Fitting a nanobody to N(4)-acetylcytidine amidohydrolase

Let us begin with a tyrosine, the only one in the patch of surface that concerns us. It sits in a loop just beyond a helix that mixes acidic and hydrophobic side chains, and it belongs to our target, N(4)-acetylcytidine amidohydrolase from Pasteurella multocida.

Here is the target: MDSNKITFFTRFEQDILAGRKTITIRDKSESSFQPNQILAVYTNETDRFFANIKVLSVTPIHFEALSEAHAQQENMTLPELRQVIKEIYPQEDCFWVIAFELVD

And here is the starting binder, a nanobody of 117 residues: EVQLVESGGGLVQPGGSLTLSCAASGFTISIYDMAWYRQAPGKKRELVAYITRGGTTDYMKSVKGRFTISRDNAKNSVYLQMNSLRAEDTAVYYCAAETFLGSKAYWGQGTLVTVSS

Folding the sequences together gives this model.
Amino acid sequence: MDSNKITFFTRFEQDILAGRKTITIRDKSESSFQPNQILAVYTNETDRFFANIKVLSVTPIHFEALSEAHAQQENMTLPELRQVIKEIYPQEDCFWVIAFELVD
Amino acid sequence: EVQLVESGGGLVQPGGSLTLSCAASGFTISIYDMAWYRQAPGKKRELVAYITRGGTTDYMKSVKGRFTISRDNAKNSVYLQMNSLRAEDTAVYYCAAETFLGSKAYWGQGTLVTVSS
């Protein structure tokens, strides 16, 4: 583990700062974060720091195990979540649900 | 094949107007949040405007009141109406289809807008 950085698109900055967005689903390349790790959060498109977050959990999940609860946490229906994940990560069958909270 | 194709860019004088269009193929925009970004020479890409799948919009401060983002899910397209253009609006404009997953999106190739007298 040699990275303490994570990125989000700029439009999620307000949701993260307000505590409205507390999970993200990532592929294997971002699967090695550990509970209690502090991550520096940067905007994806402009590489601008805007927050620190603490990782609460990193949970592996197979595509087939995506659930209504995961979809609700991402504010969509389960068919919609499955469709988006297949469109964004078309060659991936395993994902990691990263739960986090804002820290200063 | 998933594609986003921007059009409508060009050369325009200060104070002029342009409408940018973004046509999606290979996926349906109705379940995506859509955004316009721009990148000026020597600068990092910046968010200009977004429109959620539910229709909520927001804009960067410097364009609010001058630019309007809209979507037409039936035509699988997103638009950016740009009025009262200024020299600082000169950039390549990119359309993006984003999710609240936060780091993955489809991107277009970009369309150049040049505001110059």

We number sequentially along each chain, without an antibody numbering scheme. Nothing here is measured in a lab: every structure and every effect is a computed prediction. Each mutant is made from the best design so far, the working design, and compared with it. At the outset, the model cannot place the nanobody on the target with any confidence.

Mutant 1. For T99F, in the binder's CDR3, predicted affinity is just as poor as at the start. A small polar side chain becomes an aromatic ring, but neither version settles into a credible complex. We keep threonine.

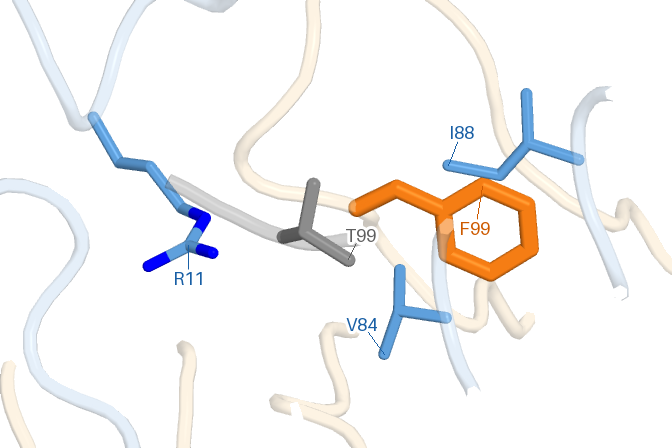
T99F, with the old side chain in gray, the new one in orange, and target residues R11, V84 and I88 in blue. Here and below, any dashes link polar atoms that lie close in one sampled model; the text goes by what most predictions agree on, which may be fewer bonds.

Mutant 2. The model suggests that R53L, in CDR2, leaves affinity at the same poor level. Trading a positive charge for a hydrophobic side chain still gives us no reliable contacts to read, and arginine stays.

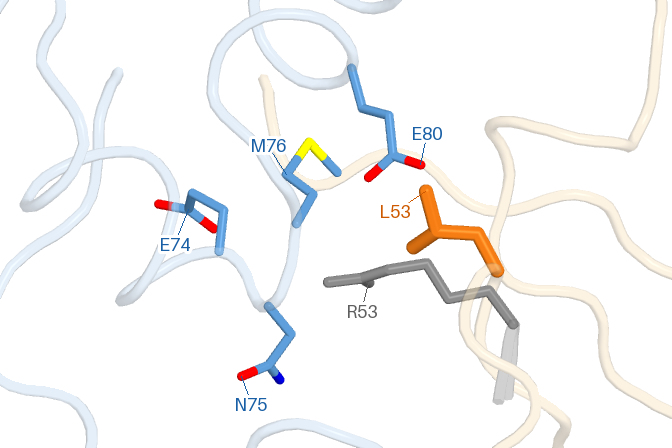
R53L beside target residues E74, N75, M76 and E80.

Mutant 3. With F27G, in CDR1, affinity is expected to stay put. Glycine removes the ring and frees the backbone, yet the binder's placement remains uncertain. We continue from the starting sequence.

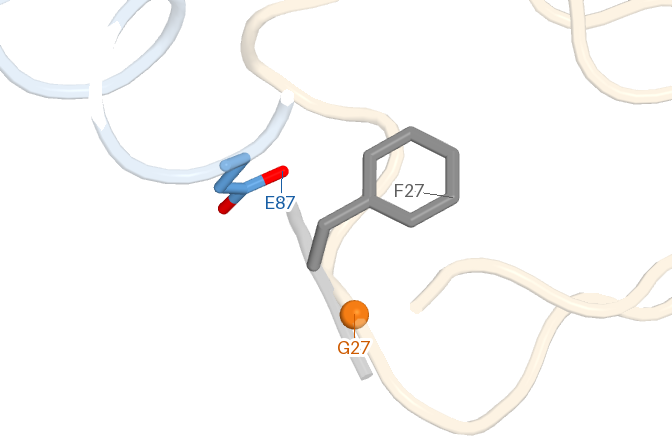
F27G beside target residue E87.

Mutant 4. Applied to this binder, S103N in CDR3 is predicted to be highly beneficial for binding. A defined complex now appears, in which N103 rests against target R26 and hydrogen-bonds to target E30. The amide reaches farther than serine's hydroxyl, which may help anchor the loop. This becomes the working design.

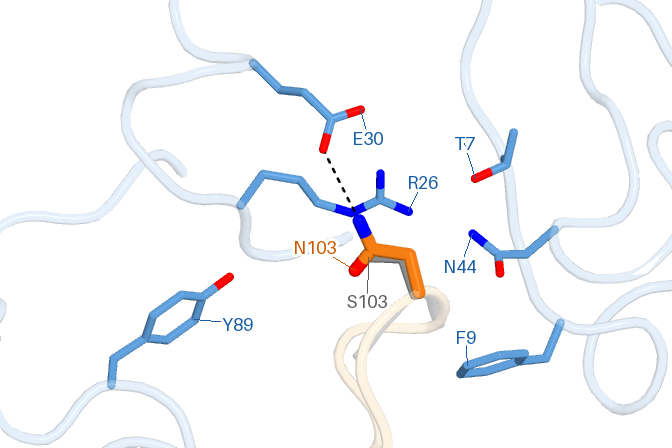
S103N among target residues including T7, R26 and E30.

Mutant 5. For G102W, next door, predicted affinity is far lower than the working design's. Glycine forms a main-chain hydrogen bond with the backbone of target F9. Tryptophan instead lies against target I25, R26, D27, I85, Y89 and F95. Salt bridges appear elsewhere, but binder Y32 loses its packing on target E87, and binder Y37 its hydrogen bond to target E45. The large ring seems to find room only by shifting the interface, so we keep glycine.

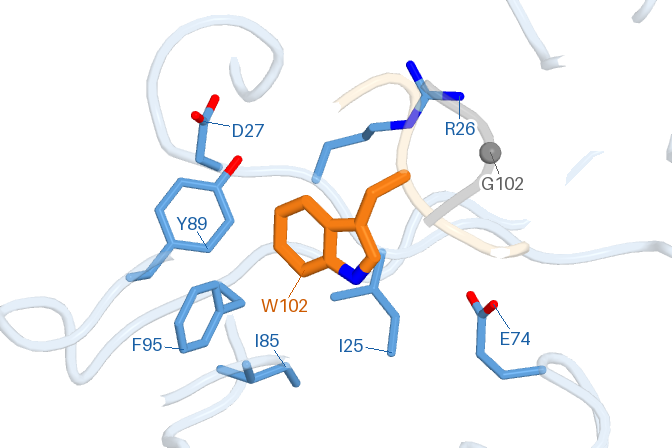
G102W with target residues including I25, I85, Y89 and F95.

Mutant 6. The model suggests that T28S, L101V, G102N and N103S together leave affinity far lower than before. No dependable complex remains. In the working design, binder T28 has no lasting contact, while L101 bonds through its backbone to target T24 and R26 and nestles against I25, I88 and Y89. Undoing the helpful N103 is a plausible cause, though these substitutions cannot be separated. None is kept.

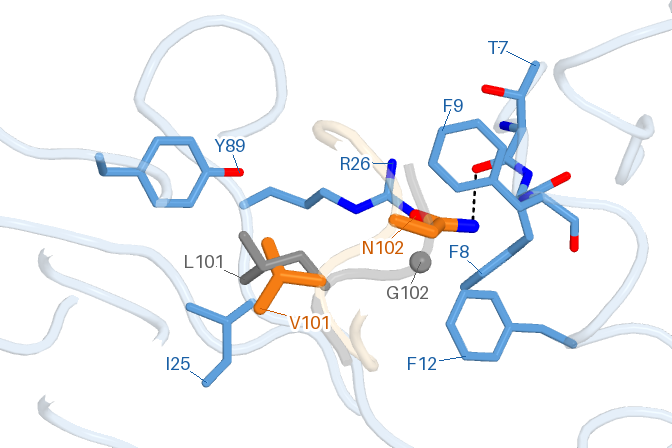
G102N and L101V near target residues including F9, I25, R26 and Y89.

Mutant 7. With I31S, R53T, L101M and K104I, affinity is expected to fall sharply. Binder position 31 goes from packing against target E80, Q83 and V84 to grazing the surface, and position 53 lets go of target N75 and M76. M101 keeps the backbone bonds but leaves target I25 and I88, while I104 only brushes target I88 and Y89, where lysine packs. The loss may be spread over several of these sites, and we discard the set.

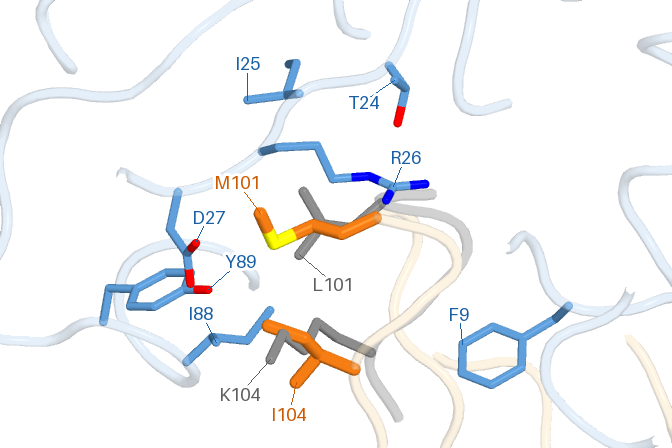
L101M and K104I with target residues including I25, R26, I88 and Y89.

Mutant 8. Applied together, I31V, F100Y, L101V and G102S are predicted to benefit binding. Follow how CDR3 rearranges. Beforehand, binder F100 occupies a largely hydrophobic pocket formed by target I25, E74, M76, L81, V84 and I85. Y100 instead lies among target F12, D15, K21, E74 and N75, hydrogen-bonding to D15, a more polar setting that suits its hydroxyl. V101 takes over most of the vacated pocket and bonds through its backbone to target T24 and I25. S102 trades glycine's bond with target F9 for one with Y89, and V31 still meets target E80 and V84. We carry all four forward, with the credit belonging to the combination.

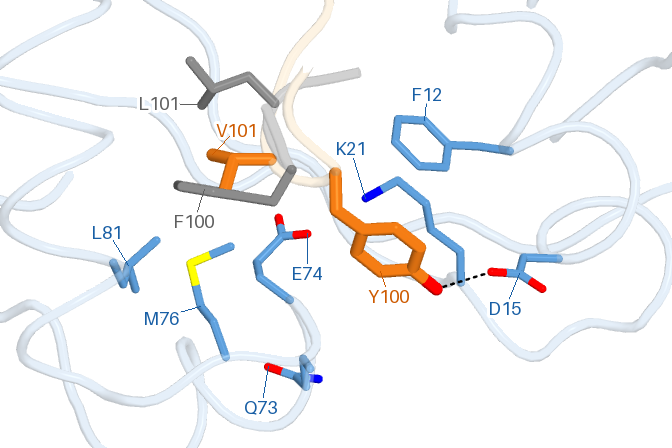
F100Y and L101V with target residues including F12, D15, K21, E74 and M76.

Mutant 9. For V31I, V101L, S102P and N103R, predicted affinity is far lower. The model can no longer place the binder reliably. Proline restricts the backbone and lacks serine's hydroxyl, and arginine replaces an asparagine that now hydrogen-bonds to target T7. Either could upset the loop, as could the larger residue at 101, but we have no new contacts to decide by. The working design stands.

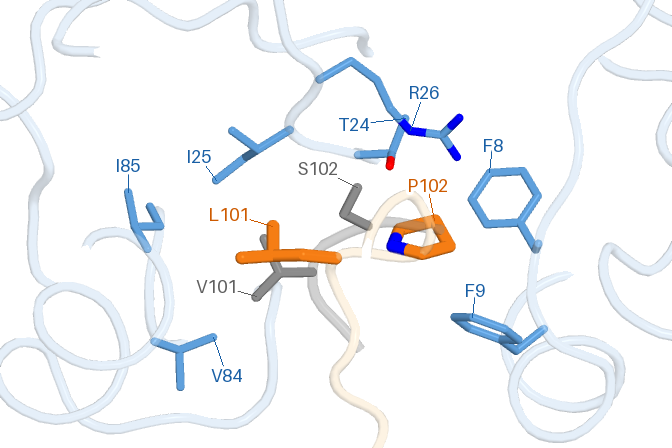
V101L and S102P near target residues including F9, T24, I25 and V84.

Mutant 10. The model suggests that A105M, in CDR3, leaves affinity lower than before. Both side chains rest on target F9. Binder T99 loses its packing against target V84, although binder E98 gains a salt bridge to target R11 and binder R53 a bond to the backbone of target E74. These contacts do not clearly explain the decline. Alanine stays.

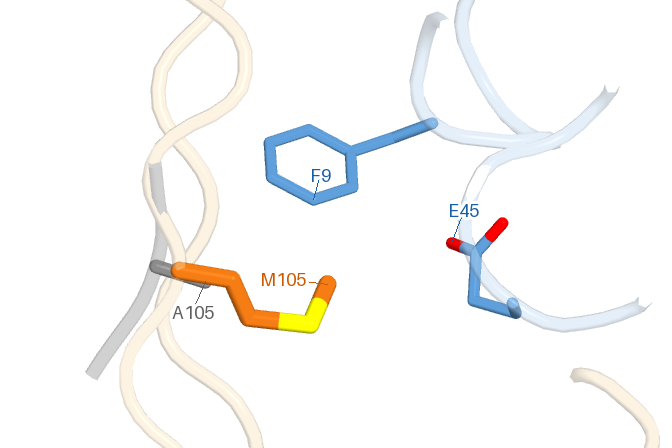
A105M beside target residues F9 and E45.

Mutant 11. With V31I, V101F, S102N and N103A, affinity is expected to decrease. I31 adds contact with target Q83, and N102 preserves the bond to target Y89. F101 stays in the pocket, reaching target I85 and I88 but leaving M76, while A103 exchanges target T7 and R26 for N44. Binder Y100 also stops packing against target D15. Perhaps the bulkier pocket residue displaces its neighbor, though this mutant cannot isolate that. We keep none of them.

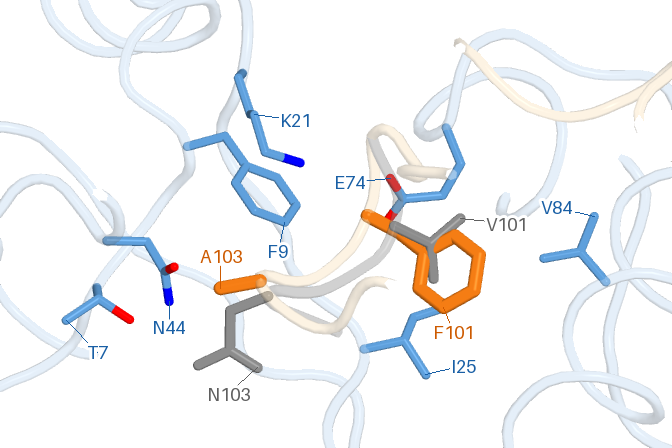
V101F and N103A with target residues including T7, I25, N44 and V84.

Mutant 12. Applied together, T52Y, V101Y, N103R and Y106R are predicted to be severely detrimental to binding. In the working design, binder T52 only skims target R11, but V101 fills the pocket, N103 bonds to target T7, and Y106 bonds to the backbone of target E87. The mutant has no trustworthy placement, so crowding and added positive charge are only guesses at the cause. We set it aside.

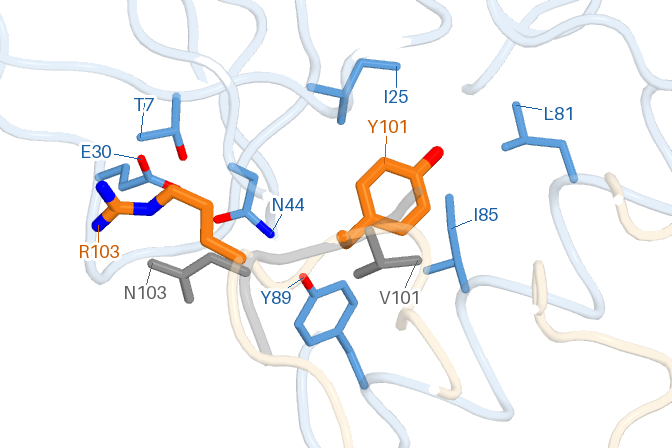
V101Y and N103R, with the old binder laid onto the new pose, near target residues including T7, I25, E30 and Y89.

Mutant 13. For Y50S, in CDR2, predicted affinity is similar to the working design's. Tyrosine lies against target R11, and serine keeps that contact while adding a hydrogen bond. Binder E98 also gains a salt bridge to R11, and binder T28 a backbone bond to target E87. These polar contacts may offset the missing ring. With no clear gain, tyrosine remains.

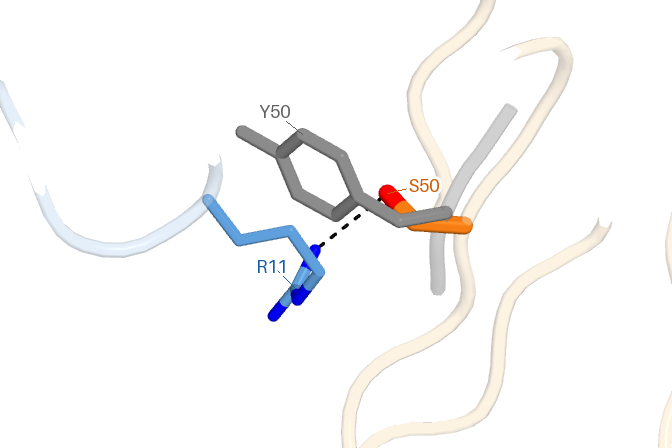
Y50S beside target residue R11.

Mutant 14. The model suggests that V101L, on its own, leaves affinity lower than before. The backbone bonds to target T24 and I25 survive, but leucine packs toward target I85 and I88 in place of M76, L81 and V84. Binder Y100 loses its hydrogen bond to target D15, and binder Y32 shifts its packing from target E87 to V84. In this arrangement of the loop, the shorter, beta-branched valine appears to fit better, and we retain it.

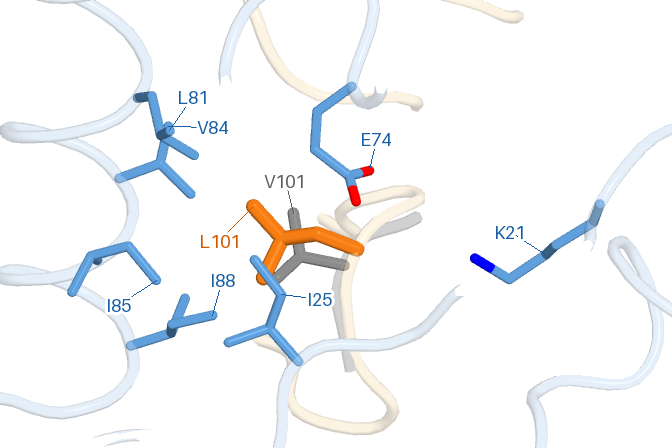
V101L among target residues including I25, L81, V84, I85 and I88.

Mutant 15. With V31I, Y100F, V101L and S102N, affinity is expected to drop steeply. The loop largely returns to its earlier arrangement, with F100 in the pocket and L101 against target I25, I88 and Y89. I31 reaches target Q83, and N102 bonds to target F9, K21 and T24. However, the backbone bonds from binder 100 to target K21 and from 101 to T24 and I25 disappear, and binder N103 loses target T7 and R26. The new bonds apparently cannot compensate, so the working design stays.

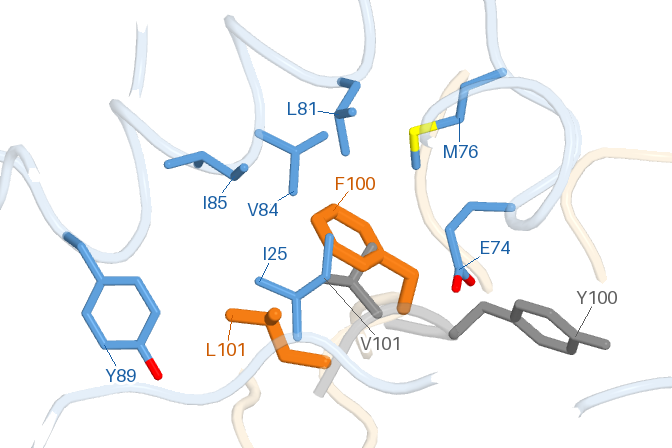
Y100F and V101L with target residues including I25, M76, L81 and Y89.

Mutant 16. Applied to this binder, R53K is predicted to be slightly beneficial for binding. Lysine preserves the hydrogen bond to the backbone of target N75 and exchanges packing on M76 for a salt bridge with E80. A better-placed positive charge may account for the small gain, and we carry it forward.

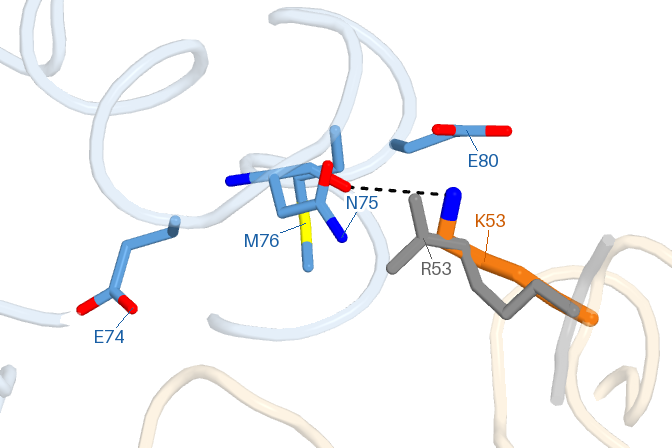
R53K beside target residues E74, N75, M76 and E80.

That brings us to the best design overall: EVQLVESGGGLVQPGGSLTLSCAASGFTISVYDMAWYRQAPGKKRELVAYITKGGTTDYMKSVKGRFTISRDNAKNSVYLQMNSLRAEDTAVYYCAAETYVSNKAYWGQGTLVTVSS

It carries I31V, R53K, F100Y, L101V, G102S and S103N. Its interface is modelled with confidence, and its predicted binding is far better than the start's.

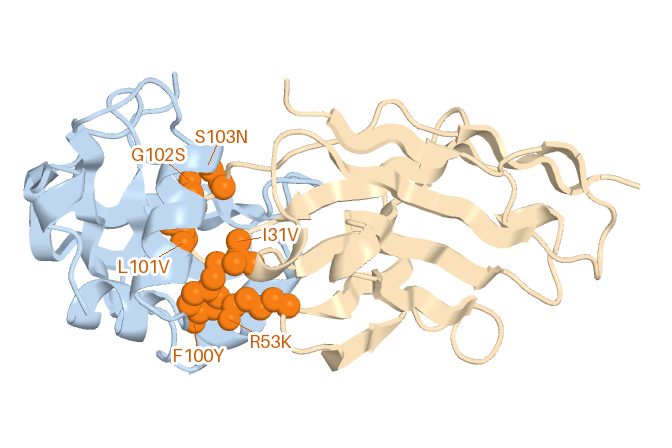
The whole final complex, with the target in pale blue, the binder in pale orange, and side chains that differ from the start as orange spheres.

So what does this target want? The predictions favor a CDR3 that combines backbone hydrogen bonds with closely fitted side chains. At binder position 101, that means a compact valine, bonded through its backbone to target T24 and I25 and tucked against M76, L81 and V84. It works in company with tyrosine at 100, beside target D15 and K21, and serine at 102, bonded to target Y89. At 103 they favor asparagine, the one substitution that alone brings a large predicted gain, and it ends up against target T7 and R26.

Around that core, the favored design has a small hydrophobic residue at 31 against the target helix, lysine at 53 for target E80, and alanine at 105 against target F9. Binder D33 and E98 pair with target R11, K104 with target D27, and Y32 and Y37 with target E87 and E45, though none of these is tested alone. Position 50 accepts either tyrosine or serine.

The predictions argue against tryptophan at 102, methionine at 105, and enlarging 101 once it occupies the pocket. Every combination that replaces N103 also fares worse. Be wary, then, of adding bulk to win a local contact, because on this target it often comes with contacts lost elsewhere.